# Designing a nanobody against a bacterial DUF3768 domain-containing protein

The target, a bacterial DUF3768 domain-containing protein: MPETDTTTETSAEATLIAAQNDAFRKSITDGATPKTPSGQVVVTQAVQSMGDAFVLDALRTVAAFDTFTEDNDPWGDHCFGAPEVNGVKLFWKIDLYDLDYEFGSEAPADPDRTRRVLTIMLPQDY

The starting nanobody: EVQLVESGGGVVQPGGSLRLSCAASGFSGSSYGLYWYRQAAGIERELIASIDRRGGETYADSVKGRFTISRDNSENTMYLQMNSLRAEDTGLYYCVKLDFRPINPDLGKVTIHWGQGTLVTVSS

The predicted pose of the binder on its target:
Amino acid sequence: MPETDTTTETSAEATLIAAQNDAFRKSITDGATPKTPSGQVVVTQAVQSMGDAFVLDALRTVAAFDTFTEDNDPWGDHCFGAPEVNGVKLFWKIDLYDLDYEFGSEAPADPDRTRRVLTIMLPQDY
Amino acid sequence: EVQLVESGGGVVQPGGSLRLSCAASGFSGSSYGLYWYRQAAGIERELIASIDRRGGETYADSVKGRFTISRDNSENTMYLQMNSLRAEDTGLYYCVKLDFRPINPDLGKVTIHWGQGTLVTVSS
């Protein structure tokens, strides 16, 4: 929803969230540092049923994803992607939660108050 | 709490061999994948070998034919046999464990555990 107090503030917050989302995804293959935002990675049953090698390829592809456009990332926060892995279309998304993973984060750009859930899924799981 | 401890790194001449070990401790769950990554100075970490729980192995082109990954499930230990070592194999080697835990019929949590690394230096 682009209706905020100012476009500059929205863009700055989204840019900060995007950097945090990127750091979280890249930690899948690079390992976490103290600066990596906290969270968890989940896969759907459909993705898991494709086998361990497919799941590994999906994790590596999601970690390396960098093809954001205005069409696929209209808020500029890098919260969604639709890569192809071994000829299979996947979706991934990042949702921002409070520390207990119960409700949405009250301060999404503050990594100390936010927890991420990255979900990897097939289009049929949508 | 899972801890991964790598060992077996050291200094070796080109053409030499090393065997790395990765021992997992503090863990009672299932594991779906075991991996070796390496990091040379100034370069991003690279996946060099993997073994899944069914014994399927993968290797990066740069190490294929020279490195062999293996697993001893009774000792909860993974190995990387490195032969015909080259200067470009120098780096910090990490073991990584990928675990899956079902949350409900539709979702499973993936947990990735990283070791602290063991240094391999190939130098004349």
């Amino acid at each position: 929803m682009p209706e905020t107090d100012t476009t500059t503030e929205t863009s700055a917050e989204a840019t900060l969230i995007a950097a945090q989302n990127d750091a979280f995804r890249k930690s899948i293959t690079d390992g976490a540092t103290p600066k990596t935002p906290s969270g968890q990675v989940v896969v759907t049953q459909a993705v898991q049923s494709m086998g361990d090698a497919f799941v590994l390829d999906a994790l590596r592809t999601v970690a390396a994803f960098d093809t954001f456009t205005e069409d696929n990332d209209p808020w500029g926060d890098h919260c969604f992607g639709a890569p192809e892995v071994n000829g299979v279309k996947l979706f991934w998304k990042i949702d921002l939660y409070d520390l207990d993973y119960e409700f949405g984060s009250e301060a999404p750009a503050d990594p100390d108050r936010t927890r991420r859930v990255l979900t990897i899924m097939l289009p049929q799981d949508y | 709490e899972v801890q991964l401890v790598e060992s077996g790194g050291g200094v070796v001449q080109p053409g030499g061999s090393l065997r790395l070990s990765c021992a997992a401790s503090g863990f009672s769950g299932s594991s779906y994948g075991l991996y070796w990554y390496r990091q040379a100075a100034g370069i991003e970490r690279e996946l060099i070998a993997s073994i899944d729980r069914r014994g399927g192995e993968t290797y990066a082109d740069s190490v294929k034919g020279r490195f062999t990954i293996s697993r001893d499930n009774s000792e909860n230990t993974m190995y990387l046999q490195m032969n015909s070592l080259r200067a470009e194999d120098t780096g910090l080697y990490y073991c990584v464990k990928l675990d899956f835990r079902p949350i409900n019929p539709d979702l499973g949590k993936v947990t990735i555990h990283w070791g602290q690394g063991t240094l391999v230096t190939v130098s004349s």

Every structure and binding outcome here is a computed prediction, and nothing has been measured.

## The CDR3 strand and its neighbours

The first mutant carries Y32S, D52E, D106E and I112E (numbered sequentially along the chain). With these included, the binder is predicted to fall far short of the starting design, our incumbent. In the incumbent, binder Ile112 rests against target Ile28, so a glutamate there may put charge on a hydrophobic surface. The mutant has no reliable pose to check this against.

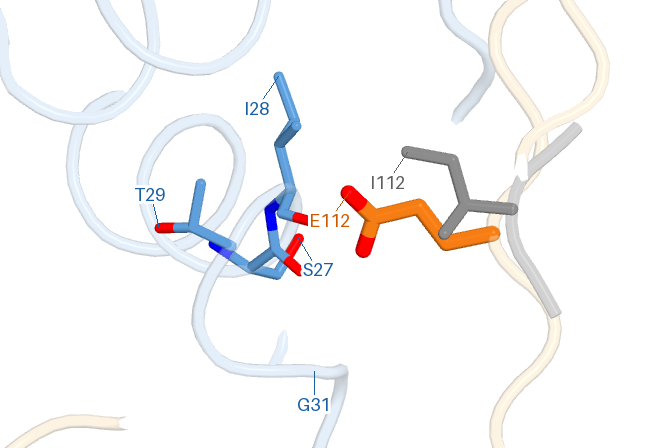
I112E laid onto the earlier pose near target Ile28 and Thr29, with the old side chain gray, the new one orange and target residues blue. Each close-up shows one of several predicted models, with close polar atoms joined by dashes; the text counts only contacts that most of the models share.

G33T with G108S on this target: a probable improvement. Binder Ser108 keeps the glycine's backbone hydrogen bond to target Val43 and adds a bond to target Gln48, while binder Thr33 now reaches target Asp52. Binder Ser31 and Tyr35 gain hydrogen bonds too, though some packing is lost elsewhere. Small side chains seem to fill space the glycines left empty, and both carry forward in the new incumbent.

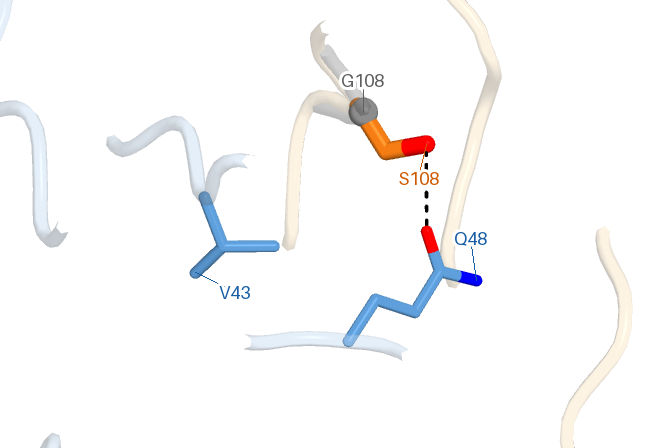
G108S beside target Val43 and Gln48.

Next we look at F100W, D106S and K109D, and the predicted call is reduced binding. Binder Trp100 keeps the phenylalanine's contacts with target Val43, Gln48 and Val55 and bonds to target Asp52, but binder Ser31 and Thr33 let go of that aspartate. Binder Asp109 also loses the lysine's packing against target Gln40. A new hydrogen bond need not pay for losses around it.

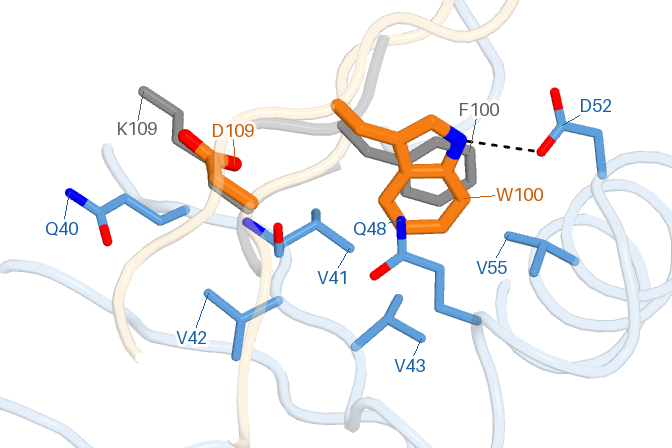
F100W and K109D with target Gln40, Val43, Gln48, Asp52 and Val55.

Here is the picture for S30N, L98A and I112N: modelled binding is much worse. In the incumbent, binder Leu98 lies against target Asp52, Val55 and Leu56, and binder Ile112 against target Thr29 and Leu59. No dependable pose emerges, plausibly because shrinking one and making the other polar strips away hydrophobic packing.

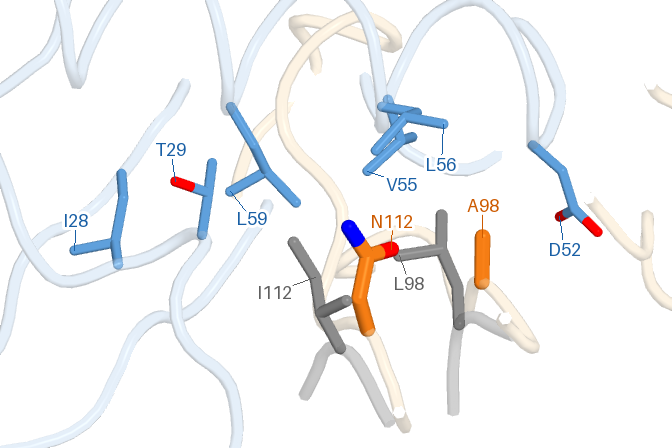
I112N and L98A laid onto the earlier pose, near target Thr29, Val55, Leu56 and Leu59.

With S28A, T33S, D106L and K109R included, the binder is expected to track the incumbent closely. Binder Ser33 gains a hydrogen bond to target Asp52 as binder Ser31 loses one, and binder Arg109 meets target Gln40 as lysine did. Binder position 106 holds target Gln45 through its backbone, which may explain why leucine can replace aspartate. The incumbent stays.

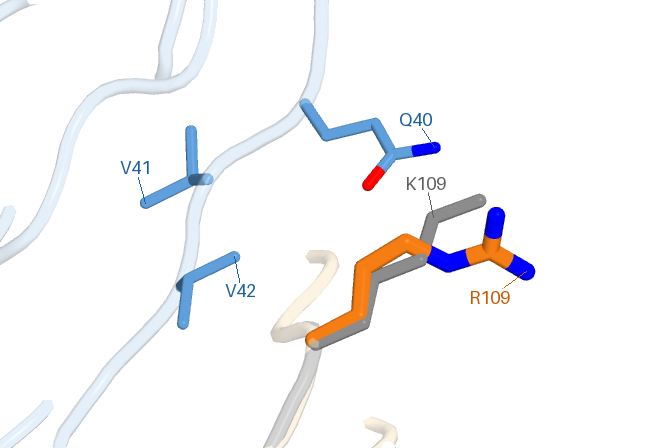
K109R beside target Gln40, Val41 and Val42.

S31H, L98N and S108R on this target: a probable large impairment. No trustworthy pose is found. The binder's serines had bonded to target Asp52 and Gln48, and bulkier replacements may not fit. Binder Leu98 is again lost, this time to a polar residue, though the three effects cannot be separated.

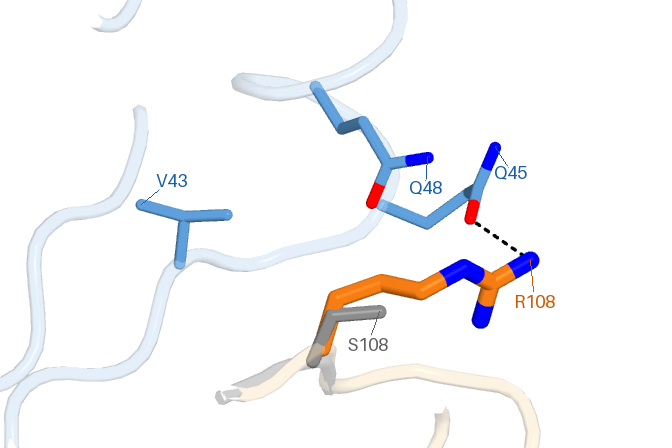
S108R with target Val43, Gln45 and Gln48.

Turning to I103L, S108W and K109L, the predicted call is weaker binding. Binder Trp108 trades the serine's hydrogen bond to target Gln48 for one to Gln45 and leans on both. Binder Leu109 still meets target Gln40, but binder Leu103 only grazes target Val42. Further along, binder Val110, Ile112 and Trp114 lose contacts, suggesting that the large ring shifts the strand.

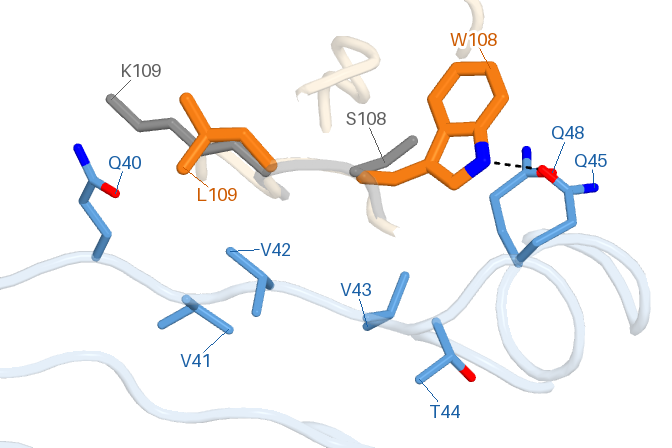
S108W and K109L along target Gln40 to Gln45, with Gln48.

The story for R54G, I103L, D106L and K109R is better predicted binding. Binder Leu103 contacts target Val42, binder Leu106 target Gln45, and binder Arg109 target Gln40, just as their predecessors did. Binder position 54 has no steady contact before or after. The contacts do not explain the gain, but all four mutations enter the incumbent.

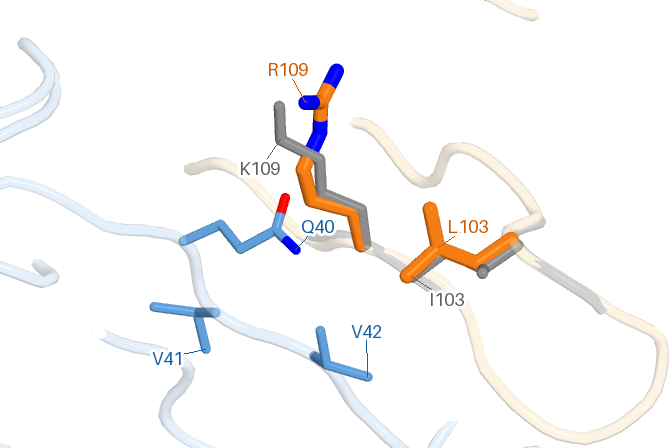
K109R and I103L beside target Gln40, Val41 and Val42.

## The surface around target Leu56

With Y35P and I112L included, the binder is predicted to underperform the incumbent. Binder Tyr35 hydrogen-bonds to the backbone of target Asp52 and Ala53. Proline has no donor for those bonds and keeps only the contact with target Leu56. Binder Leu112, branched differently from isoleucine, merely brushes target Thr29 and Leu56 where Ile112 packed against them.

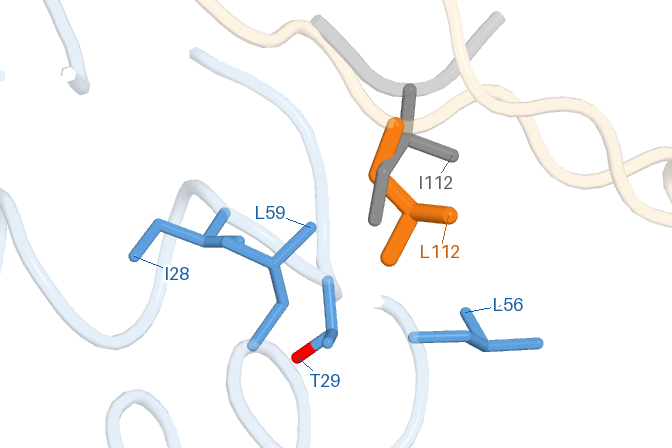
I112L among target Ile28, Thr29, Leu56 and Leu59.

S28I, E57I, P102R and I112L on this target: a probable impairment. Binder Leu112 keeps target Leu56 but exchanges Thr29 for Leu59, while the other new residues make little or no contact. Binder Thr33 and Tyr35 lose hydrogen bonds, so part of the cost may lie in how CDR1 sits.

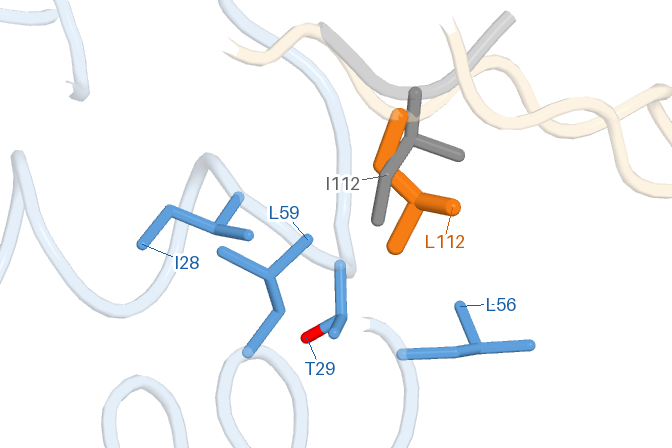
I112L with target Thr29, Leu56 and Leu59.

For Y35P with D99A, the predicted call is greatly reduced binding. Proline again forfeits the tyrosine's hydrogen bonds, and binder Thr33 loses its bonds to target Asp52. Binder position 99 has no steady target contact in either form. Its aspartate might support the shape of CDR3, but that is an inference.

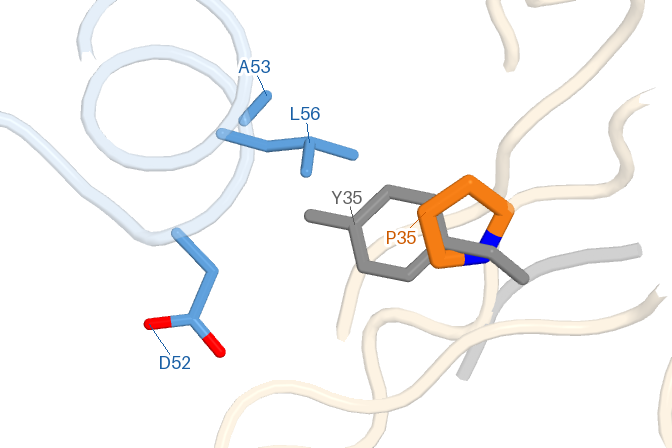
Y35P beside target Asp52, Ala53 and Leu56.

Here is how N104S with I112L fares: modelled binding is worse. Binder position 104 stays clear of the target, while binder Leu112 retains target Leu56 and loses Thr29. Binder Thr33, Tyr35 and Trp114 each give up hydrogen bonding. The leucine is the likelier cause because it sits in the interface, although it is not tested alone.

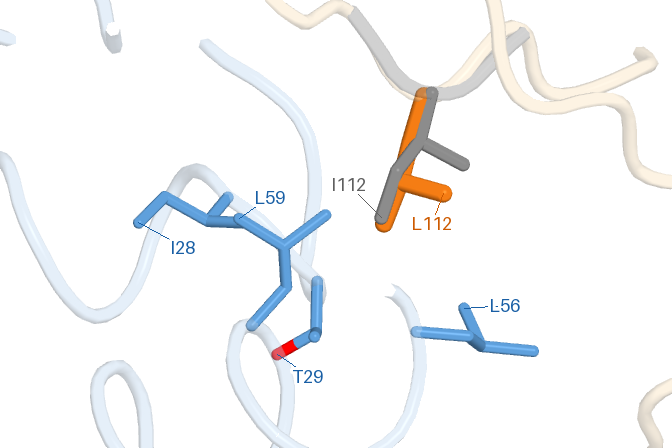
I112L near target Ile28, Thr29, Leu56 and Leu59.

## The patches at target Asp52 and Thr29

With F100R, P105Q and L106T included, the binder is expected to trail the incumbent by far. Binder Arg100 forms a salt bridge with target Asp52 but abandons target Val43 and Val55, and CDR1 loses hydrogen bonds to target Asp52 and Ala53. Contacts at binder positions 105 and 106 are unchanged. A charge pair seems a poor substitute for a ring covering the valines.

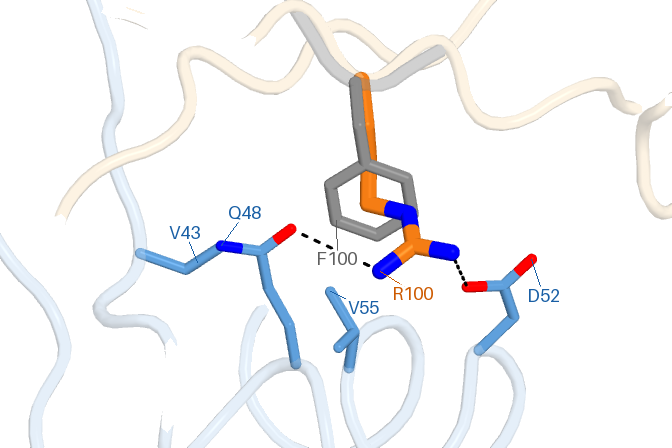
F100R among target Val43, Gln48, Asp52 and Val55.

R109S and I112Y on this target: a probable severe impairment. Binder Ser109 only skims target Gln40, against which the long arginine lay. Binder Tyr112 keeps the isoleucine's partners, target Thr29 and Leu56. Lost reach or added bulk could matter, but the contacts do not account for so large a drop.

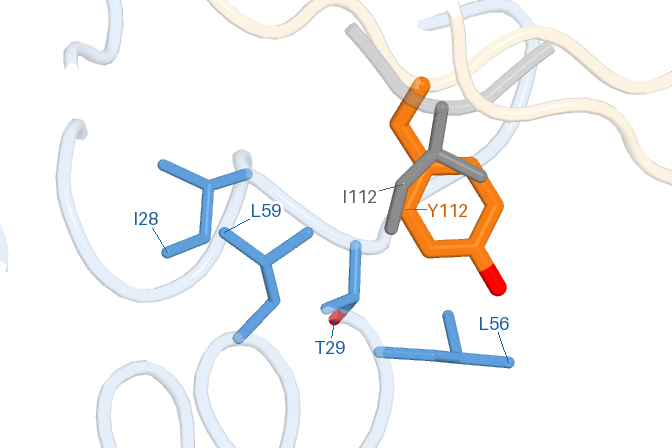
I112Y with target Ile28, Thr29, Leu56 and Leu59.

Now take S31K, T33S, L106D and I112L, where the predicted call is weaker binding. Binder Lys31 loses the serine's bond to target Asp52, and binder Ser33 lacks the threonine's backbone bond to it. Binder Tyr35 loses its hydrogen bonds too. Binder Asp106 keeps target Gln45, and binder Leu112 swaps target Thr29 for Ile28 and Leu59. A new salt bridge from binder Arg53 to target Asp52 apparently does not compensate.

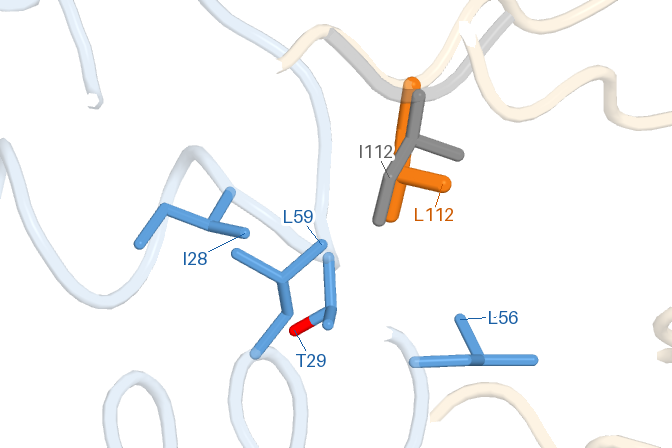
I112L beside target Ile28, Leu56 and Leu59.

The picture for S30Y with F100Q is poorer predicted binding. Binder Gln100 bonds to target Asp52 and keeps Val55, but leaves target Val43 and Gln48. Binder Tyr30 finds no steady partner. Once more, a bond from position 100 to the aspartate coincides with lost CDR1 contacts there, which suggests competition.

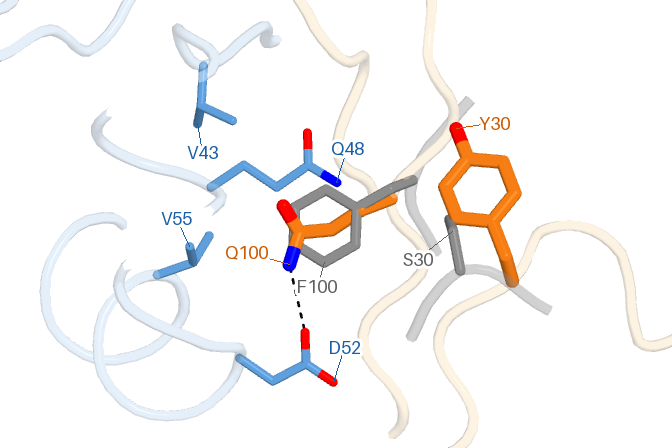
F100Q and S30Y with target Val43, Gln48, Asp52 and Val55.

With F100Y, S108G and I112L included, the binder is predicted to fall behind the incumbent. Binder Tyr100 loses target Val55, binder Gly108 has no hydroxyl for target Gln48, and binder Leu112 exchanges target Thr29 for Ile28. Binder Leu98 also comes off target Leu56. Each mutation looks conservative, yet each gives up a contact.

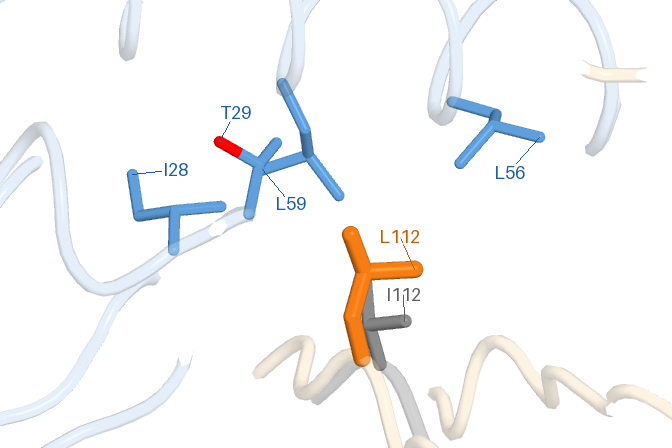
I112L alongside target Ile28, Thr29 and Leu56.

S30N, L34M and N104S on this target: a probable improvement. Binder Asn30 lightly touches target Gln48, as serine did, and now grazes target Asp52. Binder positions 34 and 104 have no steady contact before or after, so the contacts leave the gain unexplained. All three mutations are kept.

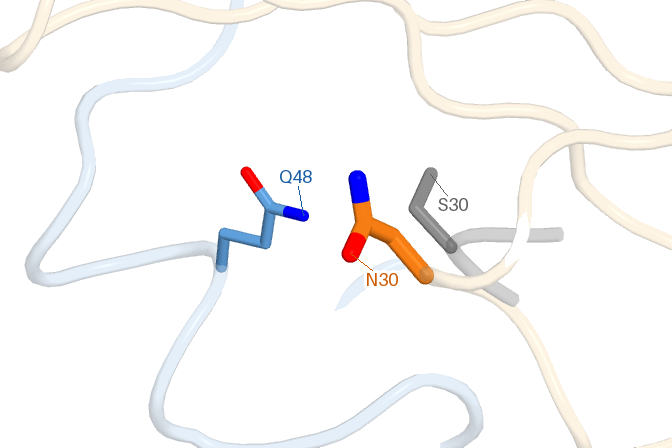
S30N near target Gln48.

## The whole interface

That mutant is the best design overall and is predicted to bind far better than the start. It carries S30N, G33T, L34M, R54G, I103L, N104S, D106L, G108S and K109R.

Its sequence: EVQLVESGGGVVQPGGSLRLSCAASGFSGNSYTMYWYRQAAGIERELIASIDRGGGETYADSVKGRFTISRDNSENTMYLQMNSLRAEDTGLYYCVKLDFRPLSPLLSRVTIHWGQGTLVTVSS

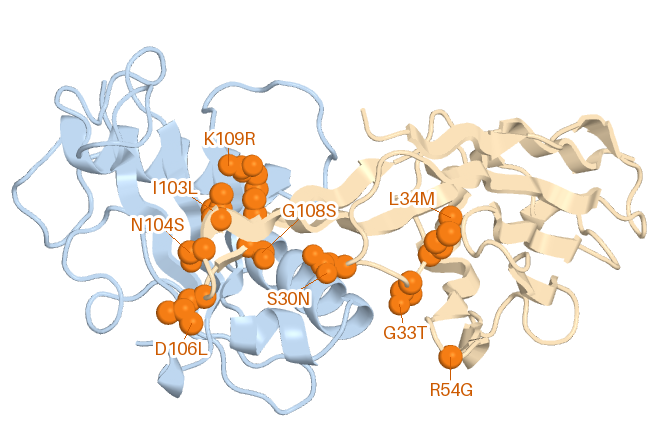
The final complex, with the target pale blue, the binder pale orange and side chains that differ from the start as orange spheres.

The predictions favor a CDR3 that pairs backbone to backbone with the target, binder positions 106, 108 and 110 bonding to target Gln45, Val43 and Val41. The bond at 106 survives varied side chains. Position 108 does best with a small serine that reaches target Gln48, and 109 with a long arginine or lysine against target Gln40. Binder Leu103 and Leu107 cover target Val42 and Thr44.

They also favor hydrophobic side chains over target Val43, Val55, Leu56 and Leu59, supplied by binder Tyr35, Leu98, Phe100, Val110 and Ile112. Target Asp52 is best served by CDR1, through Thr33 and the backbone of Tyr32, while binder Trp114 bonds to the backbone of target Thr29.

The predictions argue against bulk at binder position 108, short side chains at 109, proline at 35, and replacing Leu98, Phe100 or Ile112, even for a new hydrogen bond or salt bridge. Each of these mutations came with others, so they are recurring patterns rather than isolated effects.